# Mutating a helical minibinder against a thioredoxin family protein

Our target was a thioredoxin family protein from Burkholderiales genera incertae sedis: MLAHGGARSAGLPVSYRAIVVQPTGLPTHAEFDLRPAIDQARREKKSLYVYLGADDCPYCRRYEAFLAQNAGELLPHFAGYLIVDLRSSLKISSKALIIRTNLGALPYAEFQRTIGDERARLLVYPSVWLLDTEVKPLMQMPAGTGTFQTVPEQLEILNLVQ

Our starting point was this 89-residue minibinder: MSRRERRILRRKYKFGRRQFKKRIRKIEARGQENLDELREVLFNALYIVAIGMPDVYALIEEASKGETIEEFKEGFDEVMDYIEENYLR

Predicted structure:
């Protein structure tokens, strides 16, 4: 396959059974619509685990590989979450990235402000947000660090809000 | 705040204190510090605890203005004490 190196799956490993959200409105902007996932999480009485990754992001690949390699230990601790996989790209500017929820559509920086995370105004990959079905923030995984990519650290984070 | 929310916050509080202490100890053992690294340690420990608490964000920003490891330790403790007094009692 000519794109073998580039055909490696971006996004969360399939064993996590994430709801994949592709952006709409390309190339002008990239809107990620969380409403179907929010509605499903409400029906299933789950919190949301929202992953924002990019297709050409080495840190994203490292985190995704960590999740895949440790799925046996980690997956039981995702049981309280509906897992959402937002498929972004490094080519998408932060000003073009829109998050749509039941509360409306907001540019990325404004969305981060509404969940109380002023630091995350800068678009950083990978990002993980734990939200309730009212889009109230429960936790955000610290951005850009490999130090939270051990099994004990991930288990601790997943269990903080359960 | 509900009982569930308070329980979750208490768990985040304990996690934040442990993570800050762990990382500060690594910096102390290495013997080389810089302000960007100290700020990253502070932010990583506090934002896990304080996400969705706008009143705490102003305190985190003030704590981030520290210029020495001791000032970062004091700032961290002040933010965590505020959280304990105002949300966990």
């Amino acid at each position: 396959m000519l794109a073998h190196g580039g055909a490696r799956s971006a996004g969360l490993p399939v064993s996590y059974r994430a709801i994949v959200v592709q952006p709409t409105g390309l190339p002008t902007h990239a809107e990620f619509d969380l409403r179907p996932a929010i509605d499903q999480a409400r029906r299933e009485k789950k919190s949301l685990y929202v992953y924002l990754g990019a297709d050409d992001c080495p840190y994203c690949r490292r985190y995704e590989a960590f999740l895949a390699q440790n799925a046996g230990e980690l997956l039981p601790h995702f049981a309280g979450y509906l897992i959402v996989d937002l498929r972004s790209s490094l080519k998408i500017s932060s000003k073009a990235l829109i998050i749509r929820t039941n509360l409306g559509a907001l540019p990325y920086a404004e969305f981060q402000r509404t969940i109380g995370d002023e630091r995350a105004r800068l678009l950083v990959y990978p990002s993980v947000w734990l939200l309730d079905t009212e889009v109230k923030p429960l936790m955000q995984m610290p951005a850009g660090t490999g130090t939270f990519q051990t099994v004990p650290e991930q288990l601790e984070i997943l269990n903080l809000v359960q | 705040m509900s009982r569930r929310e308070r329980r979750i916050l208490r768990r985040k509080y304990k996690f934040g204190r442990r993570q800050f202490k762990k990382r500060i100890r690594k910096i102390e053992a290495r013997g080389q510090e810089n302000l960007d690294e100290l700020r990253e340690v502070l932010f990583n420990a506090l934002y896990i605890v304080a996400i969705g608490m706008p009143d705490v964000y102003a305190l985190i920003e003030e704590a981030s203005k520290g210029e020495t490891i001791e000032e970062f330790k004091e700032g961290f403790d002040e933010v965590m004490d505020y959280i304990e007094e105002n949300y966990l009692r």

The site centred on a hydrophobic patch formed by the target's M139, P142, F148 and L160, bordered by charged residues including E153, E156 and the D117–E118–R119 loop. The binder's helix 1 lay along the target's C-terminal end, helix 2 covered the patch, and helix 3 reached the charged loop. Throughout, residues numbered above 100 are the target's, and all mutations are the binder's.

Every structure and every effect on binding here came from computation rather than experiment.

## R23E and Y57D

The binder's R23, in helix 1, grazed the target's T147 and F148, while Y57, in helix 3, hydrogen-bonded to the G116 backbone and rested against E118. Making both acidic was predicted to be harmless, and the starting design remained the current lead. E23 had no lasting contact and D57 sat beside the like-charged E118, suggesting that neither original side chain was essential.

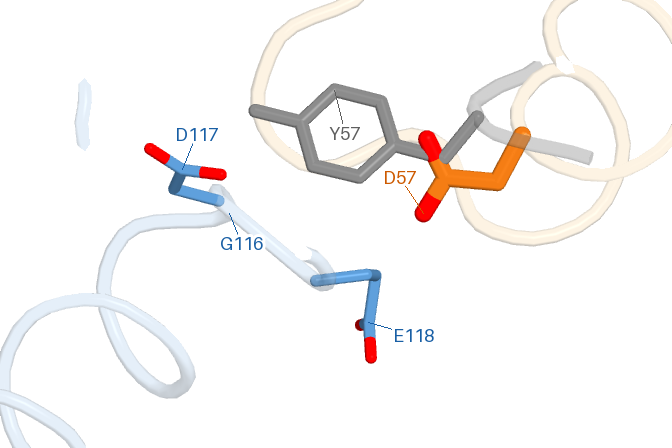
Y57D beside target G116, D117 and E118, with the old side chain gray, the new one orange and target residues blue. Throughout, dashed lines are the polar contacts of just the one model drawn; a bond that most other predictions lack is treated as absent in the text.

## N44S, Y47F and I48V

On helix 2, N44 hydrogen-bonded to the target's R119 and touched P142, Y47 leaned on R119, and I48 met M139, P142 and F148. Trimming all three left predicted binding about the same, so none was kept. S44 touched P142 and F148, while F47 and V48 retained their partners, which probably explained the tolerance.

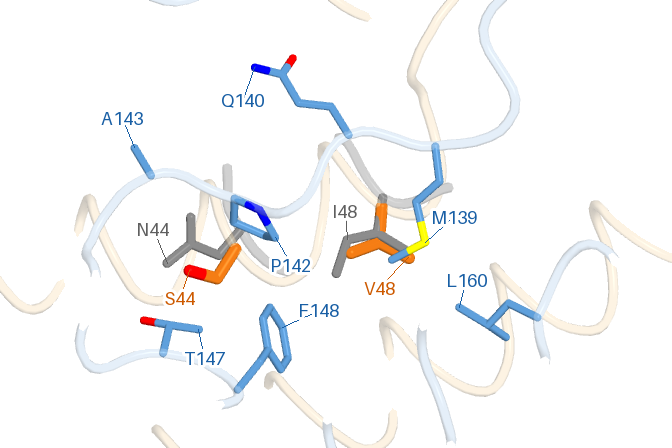
I48V and N44S near target M139, P142 and F148.

## E5Y and N44V

This design replaced E5, which formed a salt bridge from helix 1 to the target's K136, and N44, the hydrogen-bond partner of R119. The pair was predicted to be helpful and gave us a new lead. Y5 hydrogen-bonded to D132 and lay against L138, V44 met T147 and F148, and binder R4 gained a hydrogen bond to target S47. Added nonpolar contact at either position may have contributed.

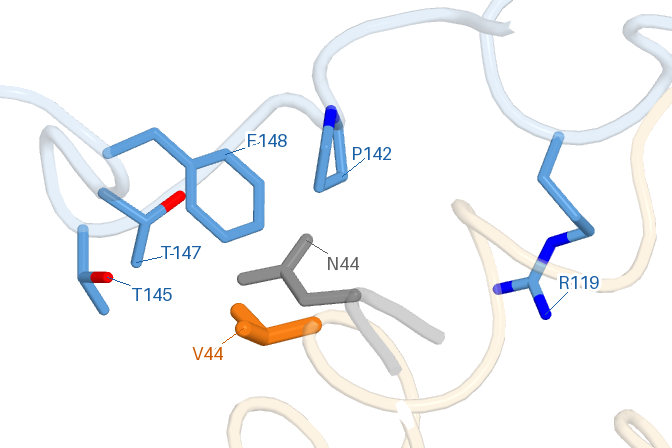
N44V among target R119, P142, T147 and F148.

## I51T and P54G

I51, in the loop after helix 2, nestled against the target's D117, P137, M139 and Q140; P54, in helix 3, had no regular partner. The prediction for this pair was harmful, and it was dropped. T51 kept only P137 and M139, and binder K22 lost its salt bridge to E153. Reduced packing alongside a more flexible backbone may have been costly in this combination.

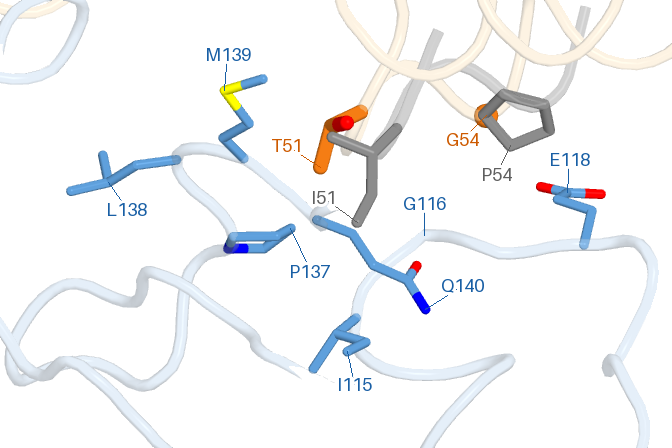
I51T and P54G with target G116, P137, M139 and Q140.

## F15V, R23T and E40F

In the current lead, helix 1 placed F15 against the target's F148 and E156 and paired R23 with E153, while E40 on helix 2 skimmed A143 and G144. Mutating all three was predicted to be harmful. V15 no longer reached F148, T23 lost the salt bridge, and F40 only brushed A143. Lost aromatic packing and lost charge pairing were both plausible causes.

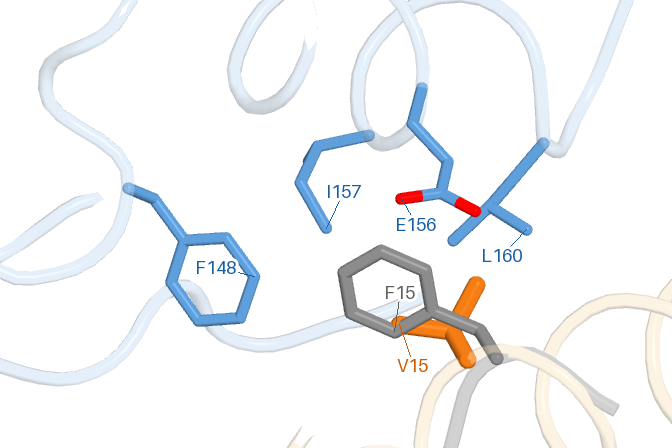
F15V facing target F148, E156, I157 and L160.

## I8W and Y47F

I8, in helix 1, touched the target's V161, and Y47 still leaned on R119. Their replacements came out as harmful in the prediction. W8 moved to L138, F47 shifted to D117 and Q140, and binder R4 lost its bond to target S47. Since Y47F had been tolerated earlier, suspicion fell on the bulky tryptophan.

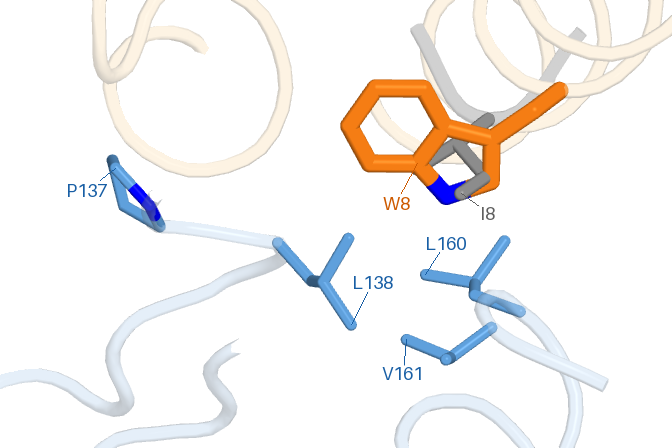
I8W near target L138, L160 and V161.

## A45V, Y47R and A58K

Neither A45 in helix 2 nor A58 in helix 3 consistently reached the target, whereas Y47 contacted R119. This design was predicted to be very helpful and became the current lead. V45 reached F148, and R47 formed a salt bridge with D117 and touched Q140, despite the positive R119 nearby. Better coverage of the patch and the new charge pair probably contributed, though neither was tested alone.

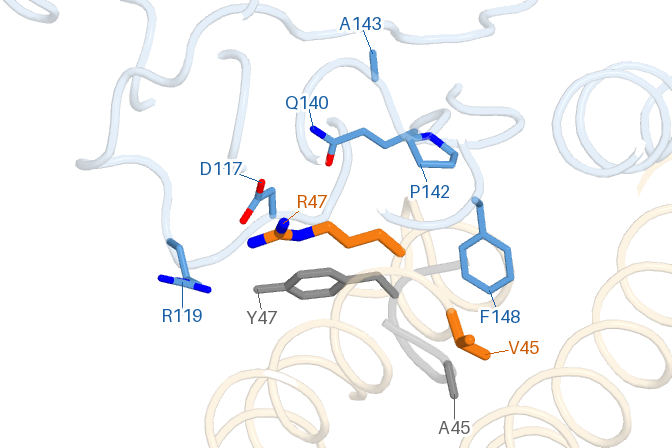
Y47R and A45V with target D117, R119, Q140 and F148.

## E40Y and F43H

On helix 2, E40 now hydrogen-bonded to the target's T145, and F43 rested on R119. Changing them was predicted to be very harmful. Although Y40 bonded to T145 and T147, H43 lost hold of the target, Y5 let go of D132 and K136, and V44 left P142. Those scattered losses hinted that the binder sat differently.

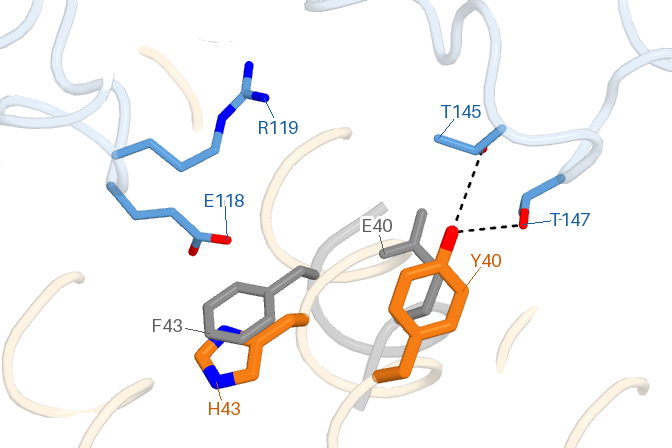
E40Y and F43H near target R119, T145 and T147.

## Y5F and K12Q

Back on helix 1, Y5 bonded to the target's D132 and touched K136 and L138. K12 bonded to the L138 backbone and lay across M139 and L160. The computed effect of mutating both was strongly harmful. F5, lacking the hydroxyl, made no persistent contact; Q12 kept the backbone bond but lost M139. Lysine's reach or charge may have mattered, but its share could not be separated from Y5F's.

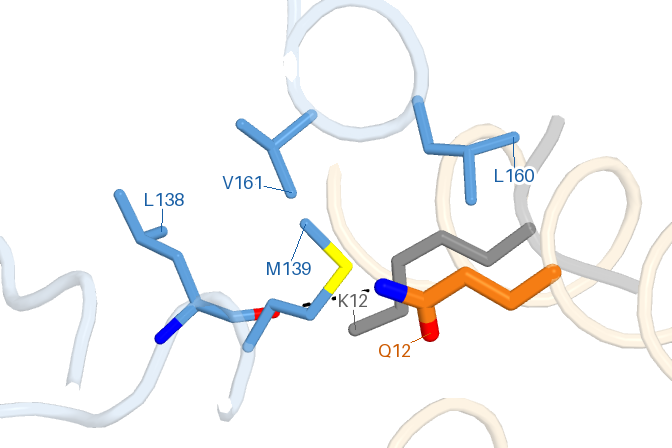
K12Q beside target L138, M139 and L160.

## R11H, R23G and P54K

From helix 1, R11 hydrogen-bonded to the target backbone at N159, L160 and Q162, and R23 engaged F148 and E153. P54 merely brushed G116 and E118. Together, these mutations were predicted to be very harmful. H11 retained only packing against L160, and G23 lost contact. A new salt bridge from K54 to E118 apparently could not compensate, and glycine may also have weakened the helix.

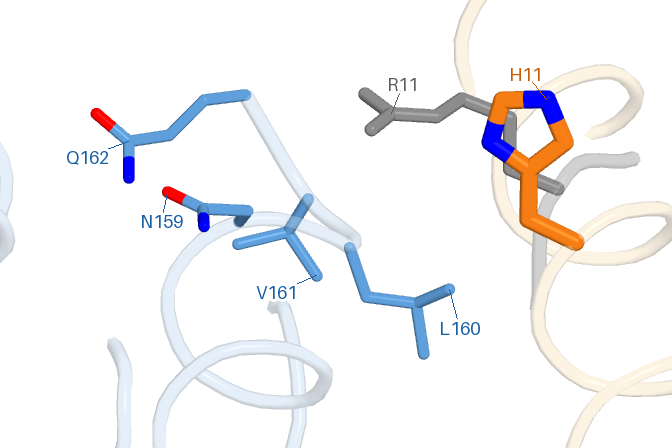
R11H alongside target N159, L160, V161 and Q162.

## Y5E, I51T and M53L

Here Y5, the partner of the target's D132, reverted to glutamate. In the binder's loop, I51 had touched P137, M139 and Q140, and M53 had grazed G116. The combination was predicted to be harmless, though it was not adopted. E5 recovered the K136 salt bridge while sitting near the like-charged D132, T51 hydrogen-bonded to the Q140 backbone, and L53 had no stable partner. The new polar contacts may have offset the losses.

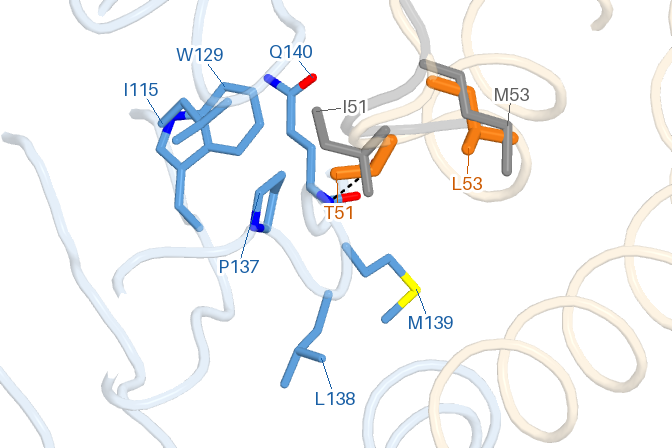
I51T and M53L near target I115, P137, M139 and Q140.

## R11I and K12R

Both binder residues gripped target backbone, R11 at the C-terminus and K12 at L138. Replacing them was predicted to be harmful. I11 still touched L160, but its side chain could not hydrogen-bond. R12 bonded to the backbone of P137 and L138 while leaving L160. Losing R11's bonds seemed the likelier cause, although K12R could have contributed.

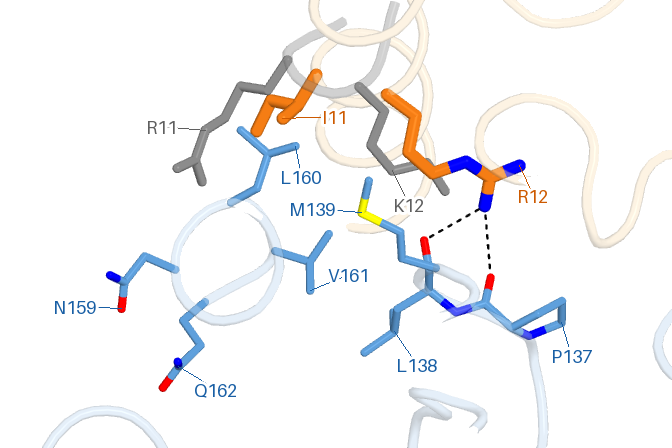
K12R and R11I with target P137, L138, N159, L160 and Q162.

## Y5E, K26A and I48L

Y5 bonded to the target's D132, K26 in helix 1 had no steady partner, and I48 sat among M139, P142 and I157. The prediction for this trio was severely harmful. E5 paired with K136, and L48 touched M139 and F148, while V45 lost F148. Because Y5E had been tolerated in another combination and A26 stayed off the interface, leucine's different shape was the main suspect.

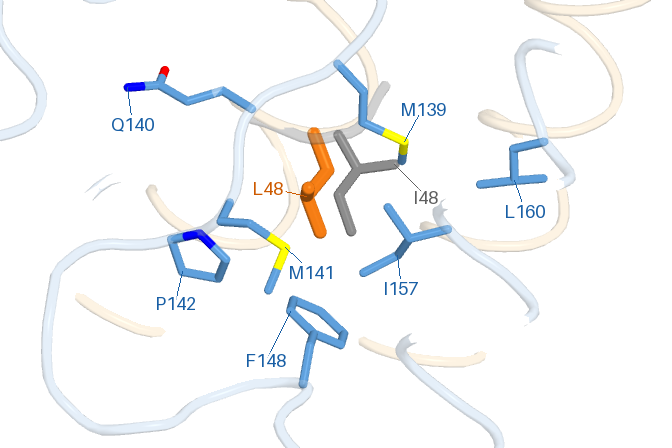
I48L amid target M139, P142, F148 and I157.

## I8K, K12L and I51M

I8 contacted the target's V161, K12 held the L138 backbone, and I51 lay against P137, M139 and Q140. Mutating them together was predicted to be very harmful. The binder could not be placed reliably, so no new contacts explained the result. Chemically, the design put a charge at a nonpolar contact and removed a hydrogen-bond donor.

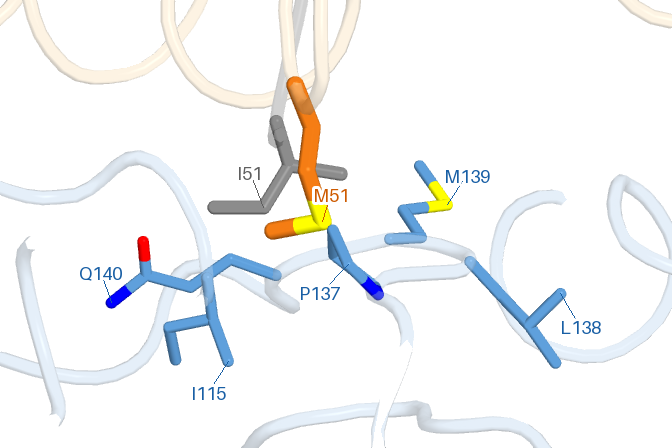
I51M with target P137, M139 and Q140.

## E40Q and R47K

E40 hydrogen-bonded to the target's T145, while R47 paired with D117 and touched Q140. These conservative mutations were predicted to be harmful. Q40 switched to T147, and K47 lost the salt bridge, only skimming Q140. Positive charge alone seemed insufficient, perhaps because lysine lacks arginine's reach and broad hydrogen-bonding tip, though E40Q may have shared the cost.

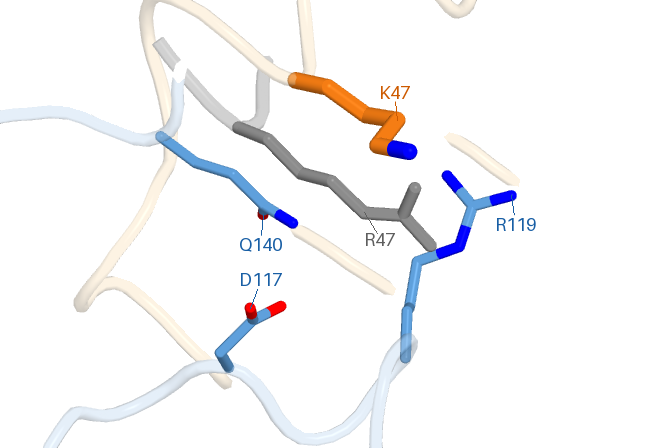
R47K beside target D117, R119 and Q140.

## P54G and Y57F

In helix 3, P54 lightly touched the target's G116 and E118, and Y57 now rested against D117 and R119. This pair was predicted to be helpful and was carried forward. G54 kept the same faint contacts and F57 settled against E118. Farther away, binder F15 regained F148, and binder R4 engaged target S47 and L138. A small repositioning may have helped, but neither mutation could be credited alone.

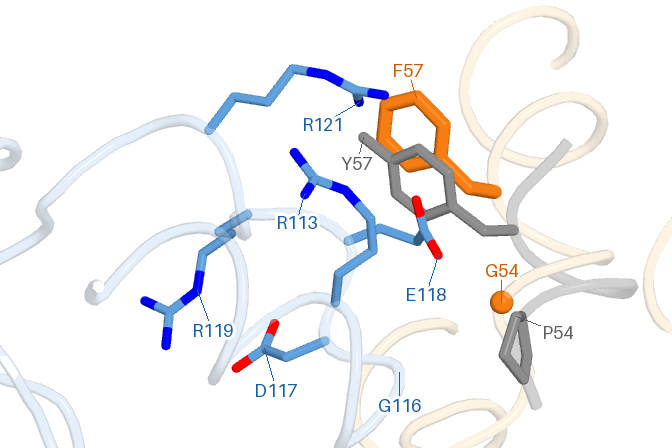
Y57F and P54G near target G116, D117, E118 and R119.

## I8Y and G52T

I8 touched the target's V161, and G52, in the binder's loop, made backbone-to-backbone hydrogen bonds with I115 and G116. Enlarging both was predicted to be highly harmful. No trustworthy pose emerged to explain why. Tyrosine may have been too bulky, as suspected for tryptophan, or threonine may have disfavored a loop shape that glycine allowed.

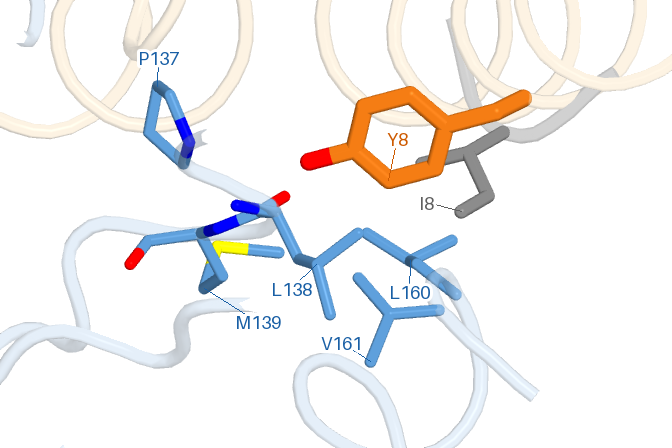
I8Y laid onto the earlier design's pose, near target L138, L160 and V161.

## The design with E5Y, N44V, A45V, Y47R, P54G, Y57F and A58K

The best design overall had this sequence: MSRRYRRILRRKYKFGRRQFKKRIRKIEARGQENLDELREVLFVVLRIVAIGMGDVFKLIEEASKGETIEEFKEGFDEVMDYIEENYLR

It was predicted to bind far better than the start, with a confidently modelled interface.

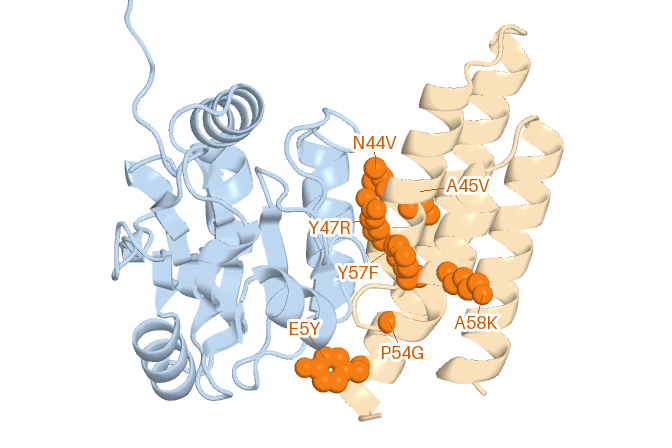
The final complex, with the target pale blue, the binder pale orange and side chains that differ from the start as orange spheres.

## What the predictions favored

The predictions favored compact, branched binder side chains over the target's hydrophobic patch: V44, V45 and I48, flanked by aromatic F15 and by I51. Around them, long basic residues suited the polar rim, with R11 and K12 bonding to target backbone, and R18 and R23 pairing with E156 and E153. Arginine was favored at binder position 47, although its D117 salt bridge was absent from the final model, where it rested on R119.

At the edges, the best design kept I8 against V161, E40 bonding to T145 and T147, and G52 pairing with the backbone of I115 and G116. Binder positions 5 and 57 ended up aromatic but appeared more permissive.

Because mutations always came in groups, the cautions remained inferences. The predictions argued against bulk or charge at binder position 8, shrinking F15, leucine at 48, and replacing R11, K12, E40, F43 or G52.